# Side-chain changes in a nanobody against a Rhizobium NTF2 family protein

The target is a nuclear transport factor 2 family protein from Rhizobium leguminosarum.

Target sequence: MQSSAAAILERWSEAERRGSALDLLEVLADQFVGVGPVGFVLSRETWVARFADGWAYESLVLDDVTFRGAGDWRIGVGTVSQEGVFQGRRTEGRFRATFVLDIGHGKVVAIQFTPIAEPPKTVKT

The site comprises helical residues (Ala21, Leu22, Leu25 and much of Arg44 to Asp53), a strand from Phe40 to Ser43, and loop residues Gly54 and Gln87. The binder is a 115-residue nanobody, numbered sequentially along its chain.

Starting sequence: QVQLQESGGGLVQAGGSLRLSCAVSGIIFSLVAIYWYRQAPGKQRELVAIIGRRGLTIYADSAKGRFTISRDNTKNTVYLQMDNLKPEDTAVYYCNAPYGESTYWGQGTQVTVSS

Predicted structure:
């Protein structure tokens, strides 16, 4: 059955939420590159190994994803909101995410997260 | 220079056992996760097991209950203990060490399981 860009991202996000290394290795291209929100550049195996190194999601939500591109390629841009635990430490973040998708082979080829900057908030009382 | 060297392959009868080793040099061993993959002739390379830097393990379904991955940081070596081997386990077995944006592979060791 034909895969669409949204379906590929659904497979990716579900694999991430479950912490499924096997499902990630199937949906990520062999030459996948990921760039995390701190700027580290990760191969497919380094990205997948996060789950063997103690990362676990509590939630992962994609919002407002739009797609552009033609032929077998799409670029997705949206908001990723996540909560997780790394080696006992809770973290959370909200990121602008860029996805490079090969819809001809049903693969995520690249991901980059960028933290979403917000202005300083007023003092709470 | 990063080097991964697999050893311990060979010919074994079905139901037998083998222990594969992957010796790692040229990177700080305690900072890398290690994968075992295998590839049978005419097939795509497939995951067997992963061991993380702190020893958490992940297994492919085909390996669960029969194979055990472990690491010895004093010897910079990862092991794959393979028990109750079946002819369908016949393949070249590779270890792989991802490190940042790079991925380093060994040359592979042949495992052949006869019926």

Initially, its CDR1 and framework meet the target's helices, CDR2 reaches Ala52, Asp53 and Gln87, and CDR3 runs alongside the strand. All structures and binding outcomes here are predictions, with no measurements behind them. Every change is to the nanobody, and each mutant is compared with the parent sequence, the best design so far.

## Ile34 to Leu and Ser102 to Asn

Ile34 in CDR1 has no persistent target contact, and Ser102 in CDR3 only grazes the target's Ser43 and Thr46. Following these changes, the complex is predicted to be more stable. The new residues behave like the old ones, so contacts do not explain the gain. Both changes enter the parent sequence.

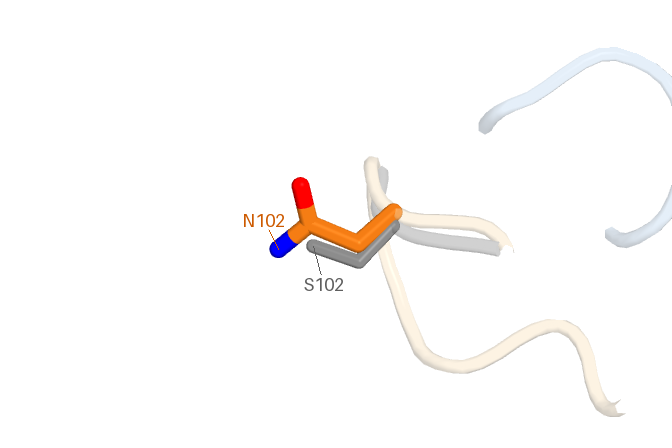
Ser102 to Asn, with old side chains gray, new ones orange and target residues blue, though none is near enough to appear here. Each close-up shows one of several predicted models, with close polar atoms joined by dashes; only those that persist from model to model count as bonds in the text.

## Tyr35 to Trp and Gly52 to Thr

Tyr35 in CDR1 rests against the target's Glu45 and hydrogen-bonds to the backbone of Glu45 and Ala49. Gly52 in CDR2 brushes the target's Ala52 and Asp53. For this mutant, predicted affinity declines sharply. No reliable bound arrangement emerges. Both replacements add bulk close to the target helix, so either may crowd it.

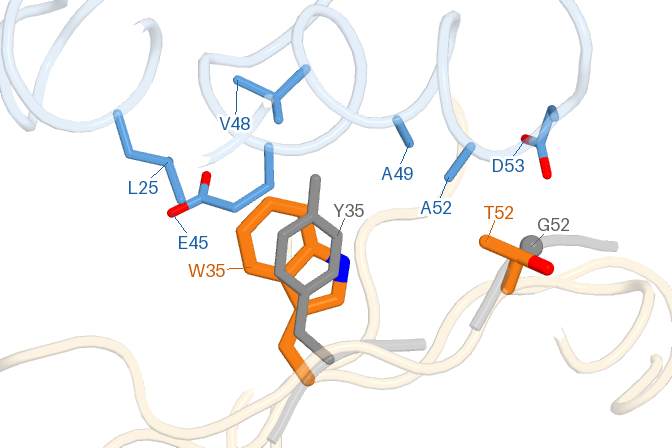
Tyr35 to Trp and Gly52 to Thr, with target residues including Glu45, Ala49, Ala52 and Asp53.

## Gly52 to Arg and Asn102 to His

Both original residues make only glancing contact, Gly52 with the target's Ala52 and Asp53, and Asn102 with its Ser43 and Thr46. This mutant is predicted to be a much weaker binder than the parent sequence. Its placement is uncertain. A glycine with little contact can still mark a tight space, which arginine might overfill, although histidine could also contribute.

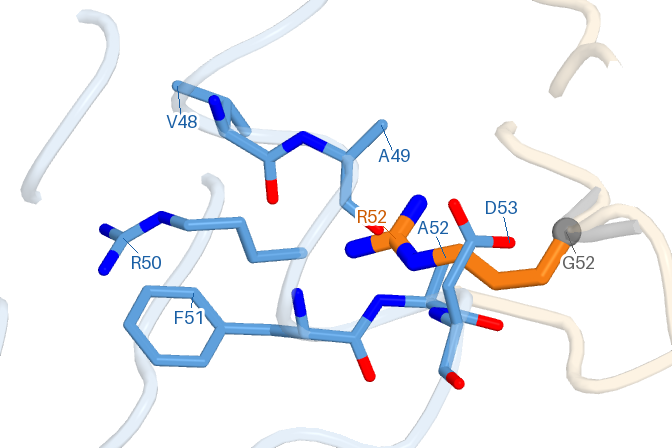
Gly52 to Arg, overlaid on the parent's pose, with target residues Val48 to Asp53.

## Asn96 to Phe and Tyr99 to Ile

In CDR3, Asn96 lightly contacts the target's Glu45, and Tyr99 its Thr46. The predicted direction for binding is steeply downward. The model gives no dependable complex. Both changes remove polar groups near polar target residues and could reshape the loop, but their effects cannot be separated.

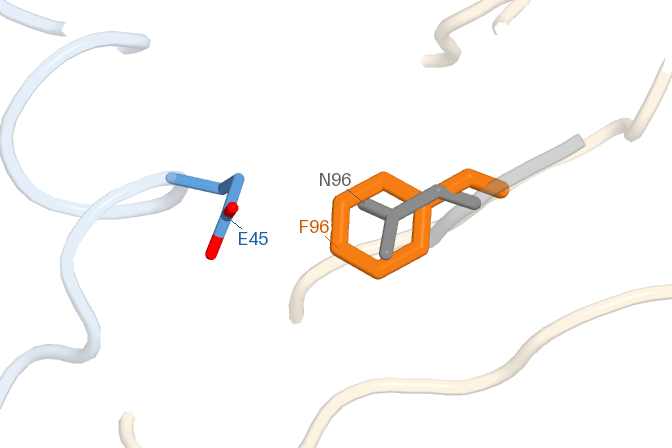
Asn96 to Phe, with the target's Glu45.

## Tyr35 to Arg and Thr103 to Glu

Tyr35 bonds to the target helix backbone, while Thr103 in CDR3 hydrogen-bonds to the target's Ser43. Following these changes, the modelled complex is far less stable, with no well-defined binding position. Arginine might seem suited to the target's Glu45, but it lacks tyrosine's rigid ring. Glu103 may also bring an unwelcome negative charge near that same glutamate.

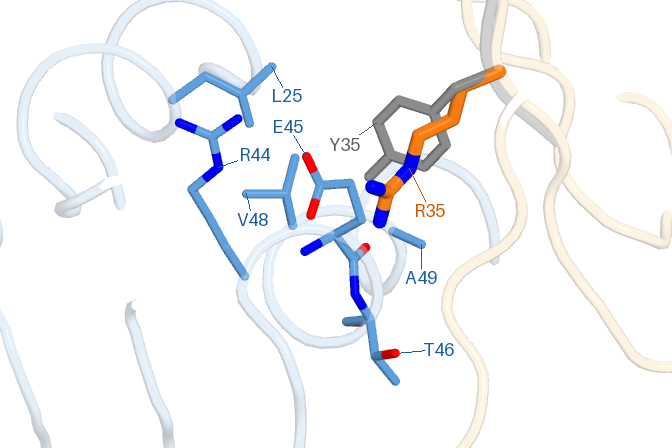
Tyr35 to Arg, overlaid on the parent's pose, with target residues including Glu45, Val48 and Ala49.

## Gly52 to Arg and Pro98 to Gly

Gly52 skims the target's Ala52 and Asp53, and Pro98 in CDR3 sits against its Glu45 and Thr46. Computed affinity falls greatly for this mutant, and the binder cannot be placed reliably. Arg52 now accompanies a large loss with different partners, which strengthens the suspicion of crowding. Gly98 may additionally loosen the loop.

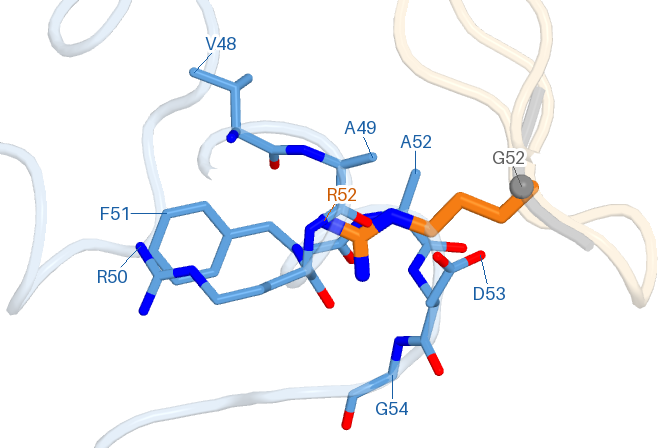
Gly52 to Arg, overlaid on the parent's pose, with target residues Val48 to Gly54.

## Tyr35 to Ala and Ile58 to Phe

Tyr35 engages the target's Glu45 and Ala49, while Ile58 in CDR2 fills a nonpolar patch formed by its Ala21, Phe51 and Ala52. This mutant is expected to bind more weakly than the parent sequence.

Ala35 makes no lasting contact, and Phe58 keeps only Ala21, suggesting that a flat ring fits the patch less well than a branched chain. Framework Tyr37 loses its hydrogen bond to the target's Glu45 and leans on Leu25. New backbone hydrogen bonds from Tyr99 and Asn102 to the target's Thr46 and Ser43, respectively, apparently do not compensate.

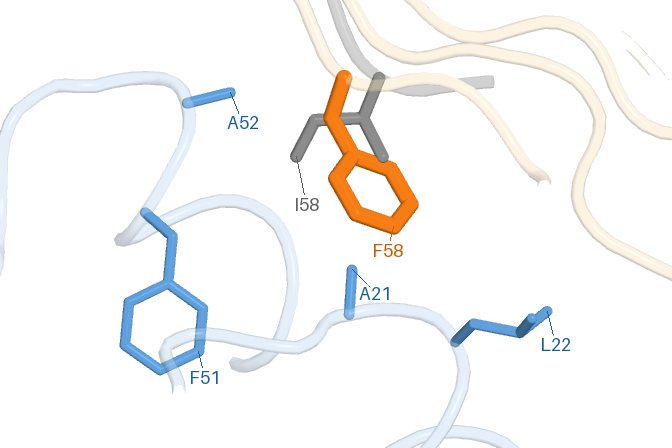
Ile58 to Phe, with the target's Ala21, Leu22, Phe51 and Ala52.

## Ile50 to Arg and Glu101 to Asp

Ile50 in CDR2 grazes the target's Ala21, Val48 and Ala52. Glu101 in CDR3 lies against the target's Val41 and pairs with it backbone to backbone. Predicted binding moves far downward, and no trustworthy pose results. Arginine probably puts charge into nonpolar surroundings, while the shorter aspartate may cover Val41 less well.

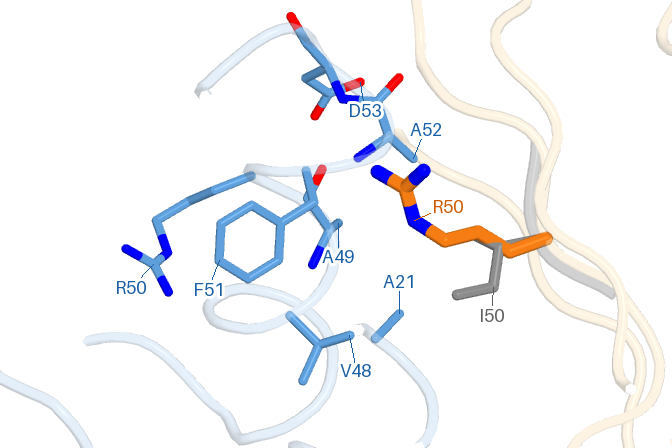
Ile50 to Arg, overlaid on the parent's pose, with the target's Ala21 and Val48 to Asp53.

## Tyr35 to Asn and Pro98 to Ser

Both original side chains lie against the target's Glu45, with Tyr35 also bonding to the helix backbone and Pro98 touching Thr46. Following these changes, the complex is predicted to be less stable.

Ser98 preserves proline's contacts, but Asn35 makes no steady ones, and Tyr37 again loses its bond to Glu45. Framework Ala60 gains contact with the target's Leu22, and Tyr99 gains a backbone bond to Thr46. The losses around Glu45 are a plausible cause, though serine may contribute.

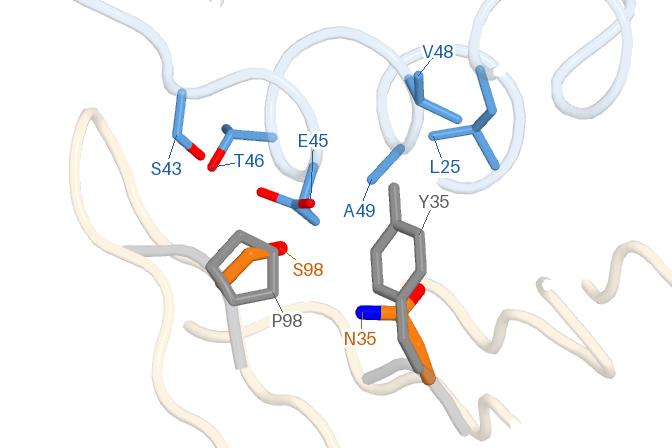
Pro98 to Ser and Tyr35 to Asn, with target residues including Glu45, Thr46 and Ala49.

## Tyr35 to His and Arg53 to Tyr

Tyr35 holds the target helix at Glu45 and Ala49. Arg53 in CDR2 lies along the target's Asp53, forming a salt bridge and a backbone hydrogen bond. For this mutant, modelled affinity drops steeply, leaving the bound geometry unresolved. Tyrosine cannot form that salt bridge, and histidine has a shorter reach than Tyr35, so both attachment points may suffer.

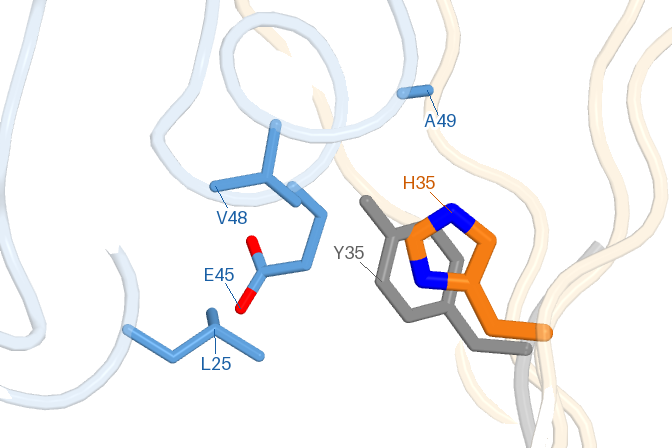
Tyr35 to His, with the target's Leu25, Glu45, Val48 and Ala49.

## Asn96 to Ser and Glu101 to Leu

Asn96 just reaches the target's Glu45, and Glu101 makes side-chain and backbone contact with its Val41. This mutant is a far weaker predicted binder than the parent sequence.

Ser96 has no consistent contact. Leu101 still touches Val41, but the backbone bond disappears, as do those from the binder's Gly100 to the target's Ser43 and Thr46. Either change may shift CDR3 off the strand, showing how side-chain changes can disturb backbone pairing.

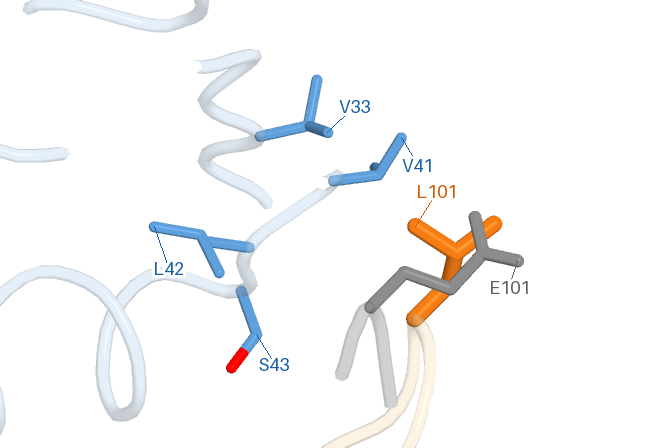
Glu101 to Leu, with the target's Val33, Val41, Leu42 and Ser43.

## Tyr35 to Ser and Glu101 to Lys

Tyr35 bonds to the target helix, and Glu101 to the target strand at Val41. Predicted binding shows essentially no movement, and the parent sequence stays.

Lys101 keeps both the backbone bond and the side-chain contact, so negative charge seems unnecessary there. Ser35 disengages, and Tyr37 loses its bond to Glu45. Meanwhile Ile50 and Ala60 settle against the target's Ala52 and Leu22, and Tyr99 gains a backbone bond to Thr46. These gains, or lysine itself, may offset the missing tyrosine.

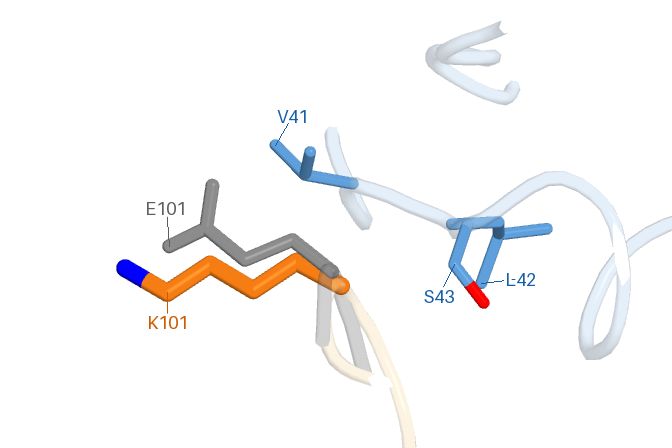
Glu101 to Lys, with the target's Val41, Leu42 and Ser43.

## Gly100 to Leu and Thr103 to Ser

Gly100 in CDR3 hydrogen-bonds through its backbone to the target's Ser43 and Thr46, and Thr103 also bonds to Ser43. Following these changes, the computed complex is more stable, and both are carried forward.

Leu100 retains the backbone bonds and adds another to Ser43, while Ser103 switches to the target's Glu45. Asn102 gains a backbone bond to Ser43, and Tyr35 now also rests on Ala49. Leucine may restrain the loop while the small hydroxyl side chain finds the carboxylate, but neither can be credited alone.

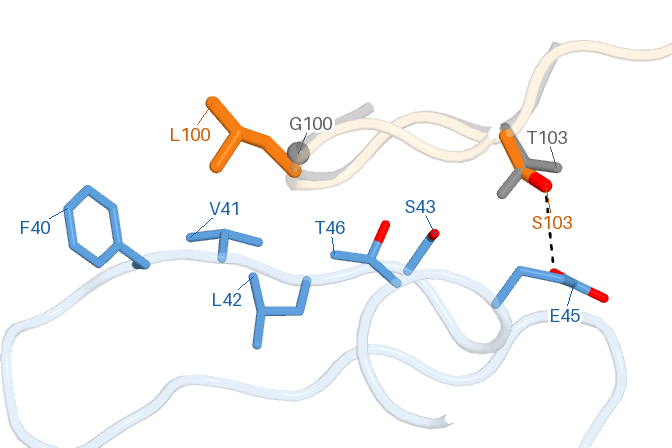
Gly100 to Leu and Thr103 to Ser, with the target's Phe40 to Ser43, Glu45 and Thr46.

## Pro98 to Leu and Ser103 to Lys

Pro98 nestles against the target's Glu45 and Thr46, and Ser103 hydrogen-bonds to Glu45. Expected affinity declines markedly for this mutant, with no convincing docked structure. Although lysine complements the glutamate's charge, it may be too long for this spot, and leucine may overfill proline's space.

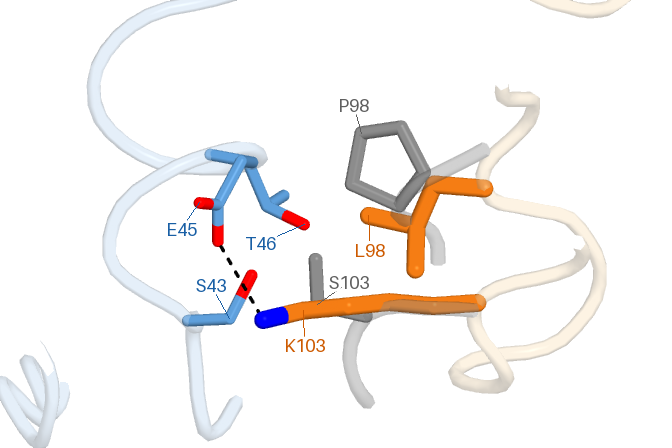
Pro98 to Leu and Ser103 to Lys, with the target's Ser43, Glu45 and Thr46.

## Arg54 to Gln and Pro98 to Ala

Arg54 in CDR2 leans on the target's Gln87, and Pro98 on its Glu45 and Thr46. This mutant is predicted to bind more strongly than the parent sequence, which it replaces.

Gln54 only brushes the target's Asp53 and Gln87, suggesting that close contact with Gln87 is dispensable. Ala98 keeps proline's contacts, and Tyr99 gains a backbone bond to Thr46. Removing the ring may let the loop settle, though that bond also appears in weaker mutants and cannot alone explain the gain.

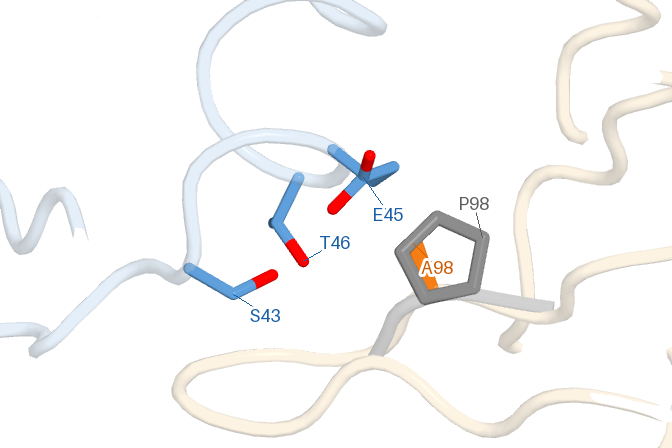
Pro98 to Ala, with the target's Ser43, Glu45 and Thr46.

## Gly52 to Phe and Ser103 to Asn

Gly52 passes close to the target's Ala52 and Asp53, while Ser103 bonds to its Glu45. The predicted direction is strongly downward, and the binder's position is again uncertain. Every replacement of Gly52 accompanies a large loss, consistent with a lack of room, though none is tested alone and Asn103 may share responsibility.

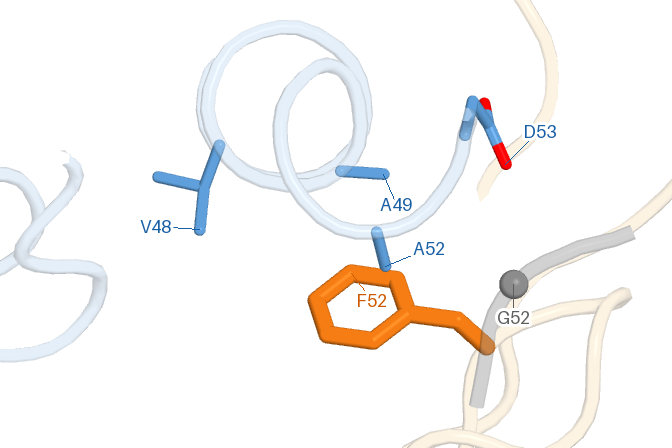
Gly52 to Phe, with the target's Val48, Ala49, Ala52 and Asp53.

## The resulting design and what the target favors

The best design carries Leu34, Gln54, Ala98, Leu100, Asn102 and Ser103. It is predicted to bind far better than the starting nanobody, with a confidently modelled interface.

Final sequence: QVQLQESGGGLVQAGGSLRLSCAVSGIIFSLVALYWYRQAPGKQRELVAIIGRQGLTIYADSAKGRFTISRDNTKNTVYLQMDNLKPEDTAVYYCNAAYLENSYWGQGTQVTVSS

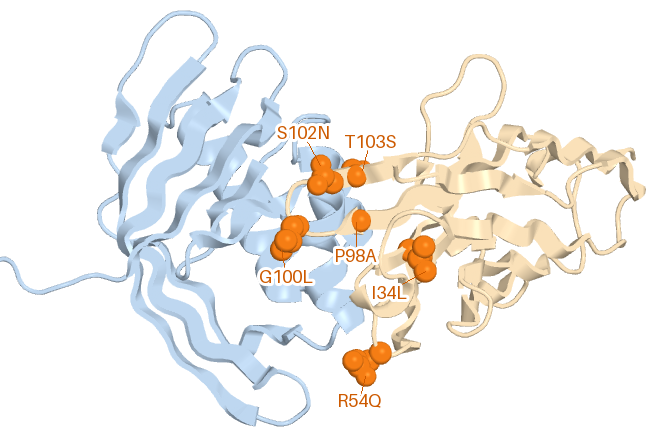
The whole final complex, with the target pale blue, the binder pale orange and side chains that differ from the start as orange spheres.

The predictions favor a CDR3 whose backbone, from Tyr99 to Asn102, bonds to the target's Val41, Ser43 and Thr46. That arrangement goes with small alanine at binder position 98, leucine at 100, a long polar side chain at 101 (glutamate or lysine) and a small hydroxyl side chain at 103.

Along the helices, they favor Tyr35 and Tyr37 engaging the target's Glu45, although Ser35 is tolerated alongside Lys101. Aliphatic Leu47, Ile50, Leu56, Ile58 and Ala60 cover the target's nonpolar Ala21, Leu22, Leu25, Phe51 and Ala52, while Arg53 supplies a positive partner for its Asp53.

The predictions argue against any side chain at binder position 52, charge at 50, an aromatic ring at 58, bulk at 98 or 103, and replacing Asn96. Because all changes come in pairs, each of these preferences remains an inference.